Interviewer: The target is an HD domain-containing protein from Micrococcales.

Target sequence: MTSSPLAVAALALATAHELPSVLHHSLRTHGYALLHAERRGLVAGADYDADLLFVACVLHDLGSADAYDGPQRFEVEGADAAADLLSAHGRTPEEADQVWQAIALHTSPGIVERRGAVPLLTRQRILRLLRRTHFVKLREKP

Starting minibinder: SIEEKLKKEKEAIEALKNGGDRKEIKKKVDALAQQMIQYVINTELSPEERAKAAELGTLIATTQEKLNS

This is the structural model for those sequences.
């Protein structure tokens, strides 16, 4: 995990504006995204940018915060805010778009998984991951 | 603790203002960033601690940008 200004700024933004339950969920999403990457053999730095993944996960529900309430769907409000943060920190339009798509589409199964590593890893089904791991271990136990 | 990390960040800000060694200050601030992120990820923060963590994160990010310029 990186400690860049971008990662720190994203965490500060989430801590300031997300309800405690949303912040906890967002941090767990990042943890499960890292497990997901390991299971797929995706390597930080080679297959995805660690900062982009962290920002996408940490801010994916930012649009649900009162400060980010707006006329768009909350997924798009959060995606716009996260893309603005990346632009402010000198990231390319392509990098900002990876994070934008991850957040804007995080509630759109079948679409988000096709948009690259960061969108794929940001979307994870915590119940599916836990159920698959536990279910397989229990069935193999005899 | 968040309070301990906030104190160390404020000391780093003061050192930078006083013309301290930028490489040493950067090393300390980057370590604080890593420590703060890990602490927030692994700890259930009270509302008071969340406010302090937000302050800490803002200060660290600002200091890192000054040191990278």
């Amino acid at each position: 995990m990186t400690s860049s200004p971008l990662a720190v700024a994203a965490l500060a933004l989430a801590t300031a504006h997300e309800l405690p339950s949303v912040l906890h969920h967002s941090l767990r999403t990042h943890g499960y995204a890292l497990l997901h990457a390991e299971r797929r053999g995706l390597v930080a730095g080679a297959d995805y940018d660690a900062d982009l993944l962290f920002v996408a996960c940490v801010l994916h529900d930012l649009g649900s915060a009162d400060a980010y309430d707006g006329p768009q769907r909350f997924e798009v409000e959060g995606a716009d805010a996260a893309a603005d943060l990346l632009s402010a920190h000198g990231r390319t339009p392509e990098e900002a778009d990876q994070v934008w798509q991850a957040i804007a589409l995080h509630t759109s199964p079948g679409i988000v998984e096709r948009r690259g590593a960061v969108p794929l890893l940001t979307r994870q089904r915590i119940l599916r991951l836990l159920r698959r791991t536990h279910f397989v271990k229990l069935r193999e136990k005899p | 603790s968040i309070e301990e990390k906030l104190k160390k960040e404020k000391e780093a800000i003061e050192a930078l203002k006083n013309g301290g060694d930028r490489k040493e200050i950067k090393k300390k601030v980057d370590a604080l960033a890593q420590q703060m992120i890990q602490y927030v990820i692994n700890t259930e923060l009270s509302p008071e601690e969340r406010a302090k963590a937000a302050e800490l994160g803002t200060l660290i990010a600002t200091t890192q940008e000054k040191l990278n310029s």

Designer: Every complex here is a computed model, and every outcome is a prediction rather than a measurement.

Interviewer: Would the binder's I37N mutant be preferred over the starting design?

Designer: No, the start is predicted to bind better. I37, in the binder's second helix, rests against the target's M1, S3, L11 and F54. Asparagine keeps only L11, and the binder's M36 loses its own contact with L11. A polar amide probably suits this greasy patch poorly, so I37 stays.

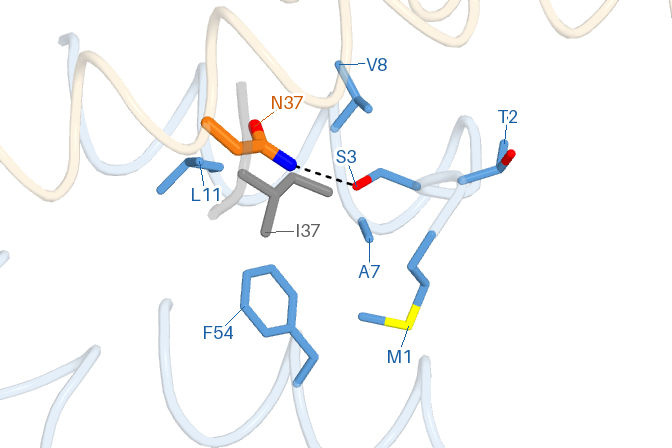
I37N near the target's M1, S3, L11 and F54, with the old side chain gray, the new one orange and target residues blue. Throughout, dashed lines are the polar contacts of just the one model drawn; the description keeps to bonds found in a majority of the models.

Interviewer: Were the binder to carry M36F and R50F, how would it fare?

Designer: Likely worse than the start. F36 adds the target's V8 to its L11 contact. In the third helix, R50 hydrogen-bonds to the backbone of target T15 and E18, whereas F50 can only lie against T15, P20 and L23. Losing those bonds may outweigh the extra packing, but the swaps come together, so neither can be blamed. Both are dropped.

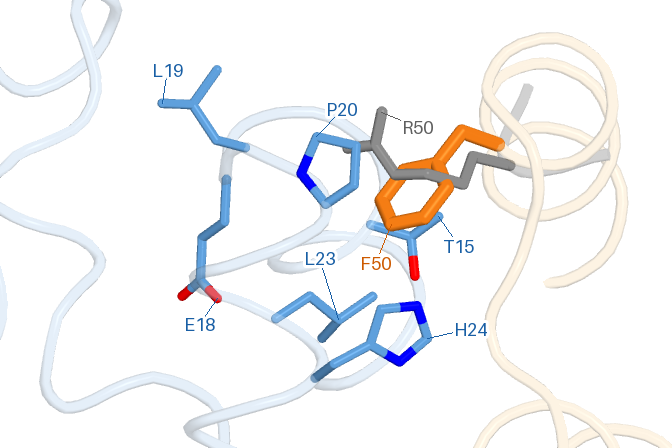
R50F beside the target's T15, E18, P20 and L23.

Interviewer: How does E65Q compare with the start?

Designer: It fares better in the prediction. E65, late in the binder's third helix, touches target P5 and hydrogen-bonds to H89. Glutamine nestles against both, without that bond in this model. Perhaps a neutral side chain is easier to tuck in here than a charged one. This mutant becomes the current lead.

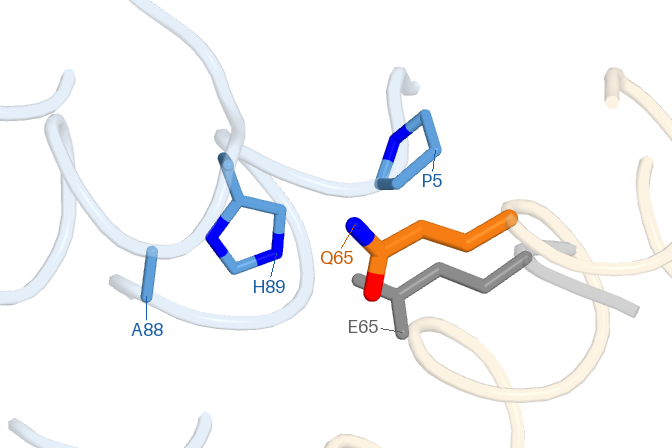
E65Q with the target's P5, A88 and H89.

Interviewer: If I37M and L59S were made together, would the binder lose grip?

Designer: Yes, its predicted grip would loosen sharply, leaving no dependable placement on the target. In the current lead, I37 touches target S3 and L11, while L59, in the third helix, makes no lasting contact. Methionine stays hydrophobic, but serine is polar and favors helices less than leucine. This pair alone cannot show which matters, and neither is kept.

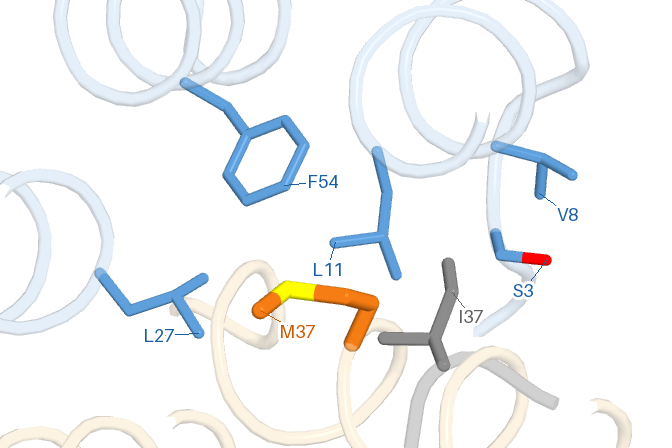
I37M among the target's S3, V8, L11, L27 and F54.

Interviewer: Would E55K make a stronger or a weaker candidate?

Designer: Much weaker, by prediction, with no convincing bound arrangement. The binder's E55 sits in the third helix without a steady target partner, so contacts don't explain this. Reversing its charge might upset the binder's own electrostatics. E55 stays.

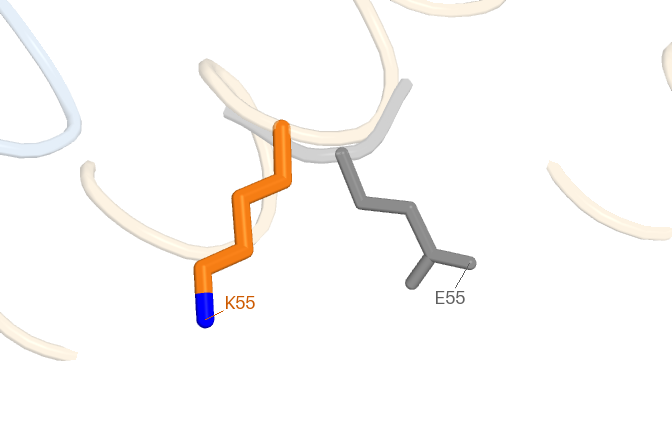
E55K laid onto the earlier design's pose, with no target residue close enough to draw.

Interviewer: Would A33W with Q64L be preferred over the current lead?

Designer: No, the lead is expected to bind far better. A33, in the second helix, touches only target S3, while tryptophan also reaches A7, V8, L11 and F54. L64 lies against S3 and P5 but cannot make Q64's hydrogen bond to the S3 backbone. The binder shifts, and although its D30 gains a bond to S3, its I37 and V40 both come off target L11. The ring may displace useful packing, or the lost bond may matter. Both swaps are discarded.

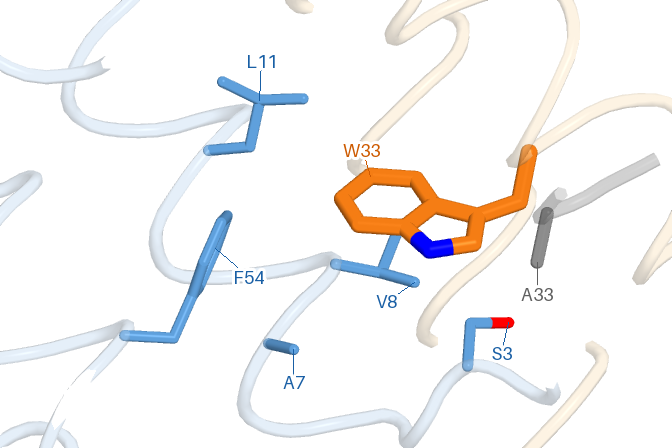
A33W against the target's S3, A7, V8, L11 and F54.

Interviewer: How would a binder carrying A54I fare?

Designer: Likely far worse than the lead, as it has no reliable docked position. The binder's A54, in the third helix, meets the target's A16. Alanine against alanine lets helices approach closely, and a branched side chain probably holds them apart. Alanine stays.

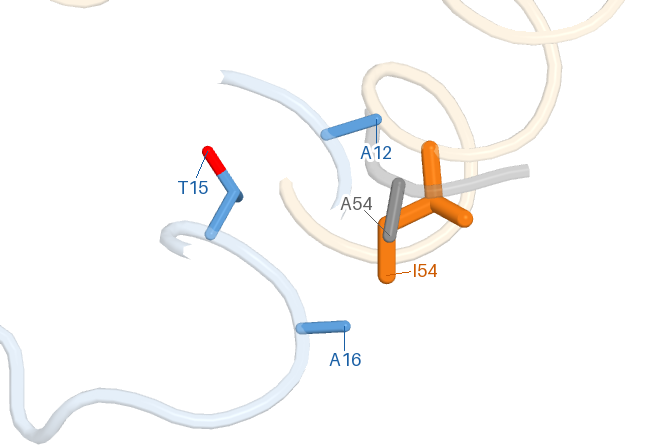
A54I facing the target's A12, T15 and A16.

Interviewer: How does K52F compare with the current lead?

Designer: It fares far worse in the modelling. Neither lysine nor phenylalanine at this third-helix position touches the target consistently, so the contacts offer no explanation. The binder may simply lose a soluble, charged side chain for a ring with no partner. K52 is retained.

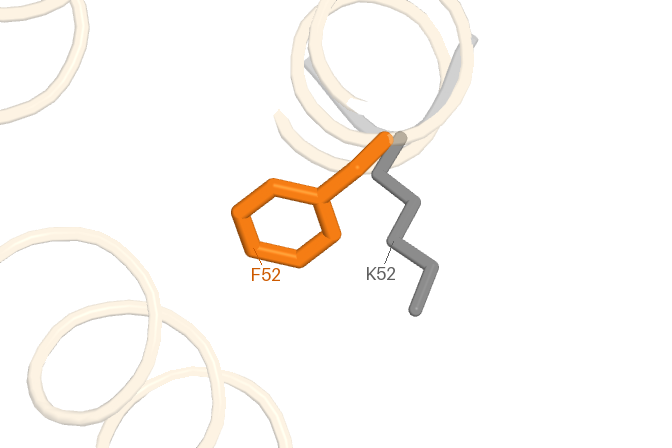
K52F, with no target residue near enough to be drawn.

Interviewer: Would N68V cost the binder its grip?

Designer: Yes, the computed grip slackens greatly, and the binding position becomes uncertain. N68, at the end of the third helix, only grazes target P5, which hardly accounts for so large a change. Valine may suit that helix end poorly. The lead is unchanged.

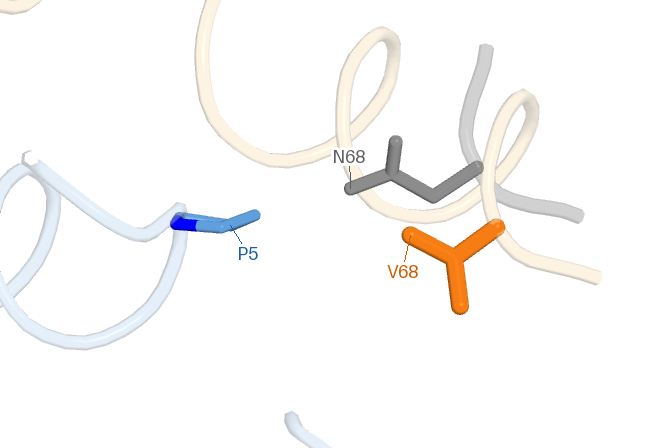
N68V laid onto the earlier design's pose, near the target's P5.

Interviewer: Would I37M by itself be a stronger or a weaker candidate?

Designer: Stronger, the prediction suggests. Where isoleucine touches target S3 and L11, methionine also reaches A7, V8 and F54, and the binder's Q65 gains a hydrogen bond to target H89. A longer, flexible hydrophobic chain seems to follow this surface better. That points to L59S, alone or in combination, as the trouble in the earlier pair. M37 joins Q65 in the current lead.

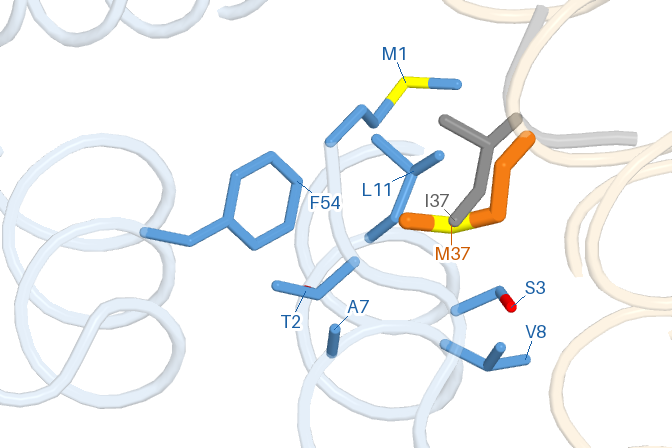
I37M amid the target's S3, A7, V8, L11 and F54.

Interviewer: Would Q34A plus M36W be preferred over that lead?

Designer: Yes, it is predicted to bind better. Both sit in the second helix. Position 34 just brushes target S3 as either residue. M36 only skims target V8, whereas tryptophan spreads over V8, L11 and A12, and the binder's I41 now meets L11 too. The broad ring is a plausible cause, though alanine may help by favoring the helix, and neither swap is tested alone. Both are carried forward.

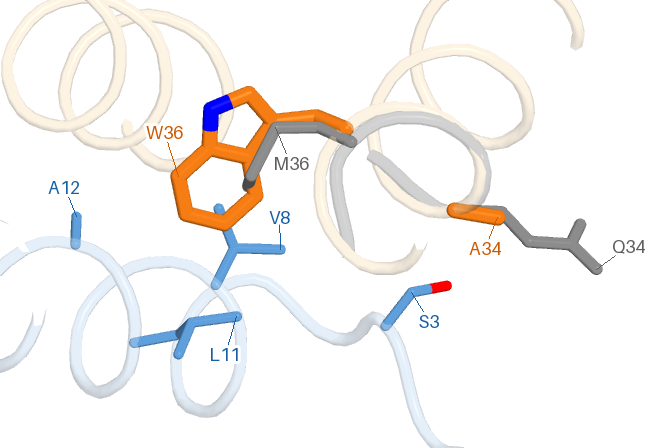
M36W and Q34A with the target's S3, V8, L11 and A12.

Interviewer: Were the binder to carry A61F, how would it do?

Designer: Likely much worse than the current lead. A61, in the third helix, fits against target P5, V8 and A9. Phenylalanine leaves them and lands on L27. The binder's R50 gains a bond to the target's T15 backbone, but M37 and I41 lose target M1, and Q65 no longer leans on H89. The ring is probably too large for alanine's niche and forces a different seating. A61 stays.

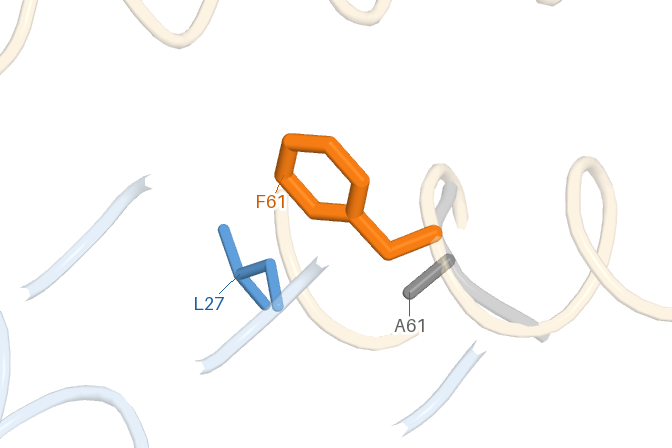
A61F with the target's L27, the old binder laid onto the new pose.

Interviewer: How does M37Y measure up against the current lead?

Designer: Far worse in the prediction, with no trustworthy bound position. In the lead, M37 fits among target M1, S3, A7, V8, L11 and F54. A rigid ring with a polar tip presumably cannot follow that contour as methionine does. M37 is kept.

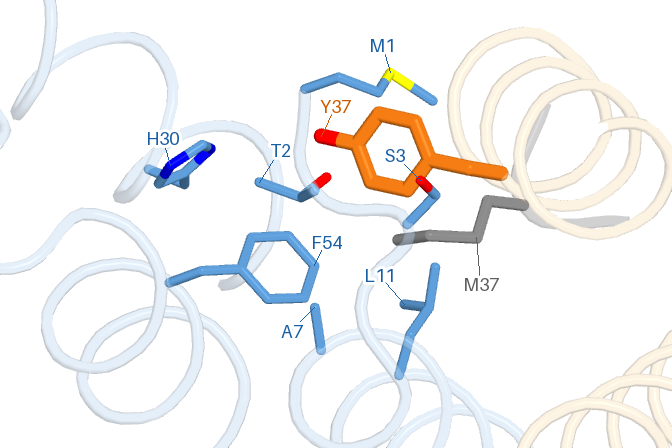
M37Y near the target's M1, S3, A7, L11, H30 and F54.

Interviewer: If A54L and Q64R were made, would the grip suffer?

Designer: Yes, it is expected to loosen severely, and the model finds no settled way to dock. Leucine may crowd the spot where the binder's A54 meets target A16, echoing A54I. Arginine brings length and charge where Q64 bonds to the target's S3 backbone and touches P5. Either could be responsible, and neither is adopted.

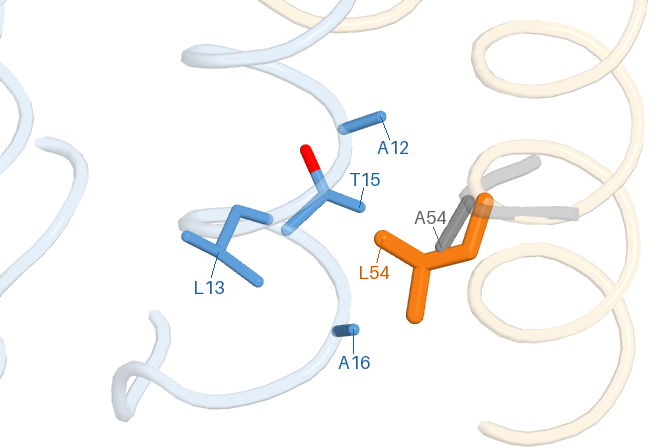
A54L laid onto the earlier design's pose, by the target's A12, L13, T15 and A16.

Interviewer: Would I60T be a stronger or a weaker candidate?

Designer: Far weaker, going by the prediction. I60, in the third helix, rests on target V8. Threonine has no stable target contact, and the binder moves. Being shorter and more polar, it probably cannot cover that valine. I60 stays.

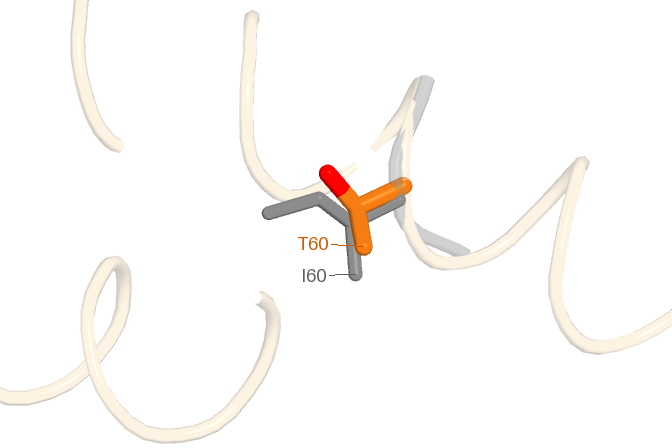
I60T with the old binder laid onto the new pose and no target residue close enough to draw.

Interviewer: Would A33L be preferred over the current lead?

Designer: No, the lead's predicted binding is far better, and the mutant has no clear placement. The binder's A33 lies just within reach of target S3 and V8. Together with the mutant containing A33W, this suggests there is little room for bulk here. A33 remains.

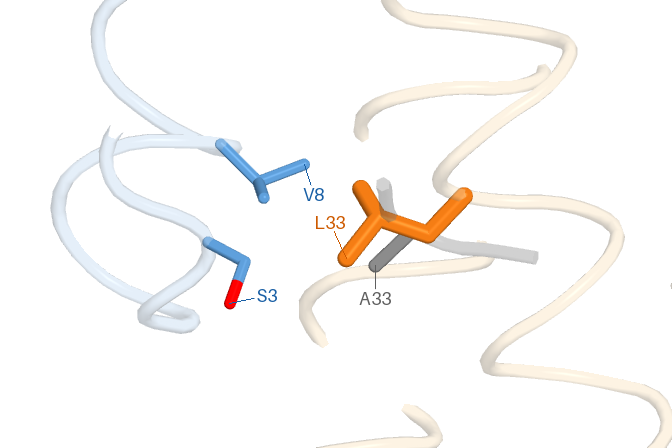
A33L beside the target's S3 and V8.

Interviewer: Which design comes out best overall?

Designer: The one carrying Q34A, M36W, M37 in place of I37, and E65Q. It is predicted to bind far better than the start, with a confidently modelled interface.

Final sequence: SIEEKLKKEKEAIEALKNGGDRKEIKKKVDALAAQWMQYVINTELSPEERAKAAELGTLIATTQQKLNS

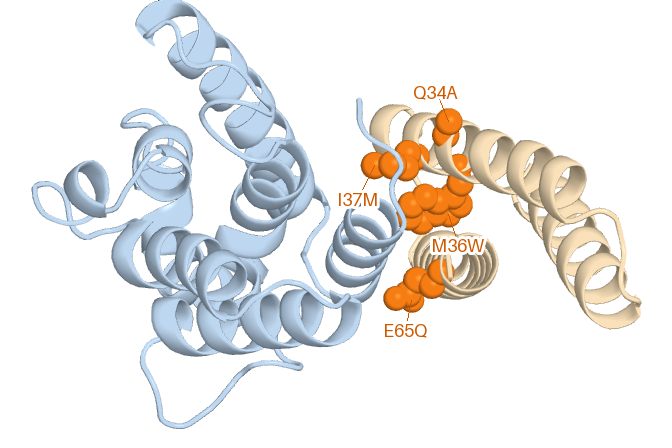
The whole final complex, with the target pale blue, the binder pale orange and side chains that differ from the start as orange spheres.

Interviewer: What does this target want from a binder?

Designer: The predictions favor hydrophobic cover for the target's first helix, especially V8 and L11. The binder's second helix supplies it through a broad W36 and a flexible M37, which also reaches target F54, supported by V40 and I41. From the third helix, I60 covers target V8, while small alanines at 54 and 61 sit close against target A16 and against P5, V8 and A9, respectively.

At the edges, the favored design has R50 lying along target T15 and P20, and neutral glutamines at 64 and 65 hydrogen-bonding to the target's S3 backbone and H89. Swaps at binder positions 50 and 64 appear only in pairs, so their needs are less certain.

The predictions argue against bulk at binder positions 33, 54 and 61, asparagine or tyrosine at 37, and a small polar residue at 60. They also favor keeping K52, E55, N68 and probably L59, even though these make little or no contact with the target.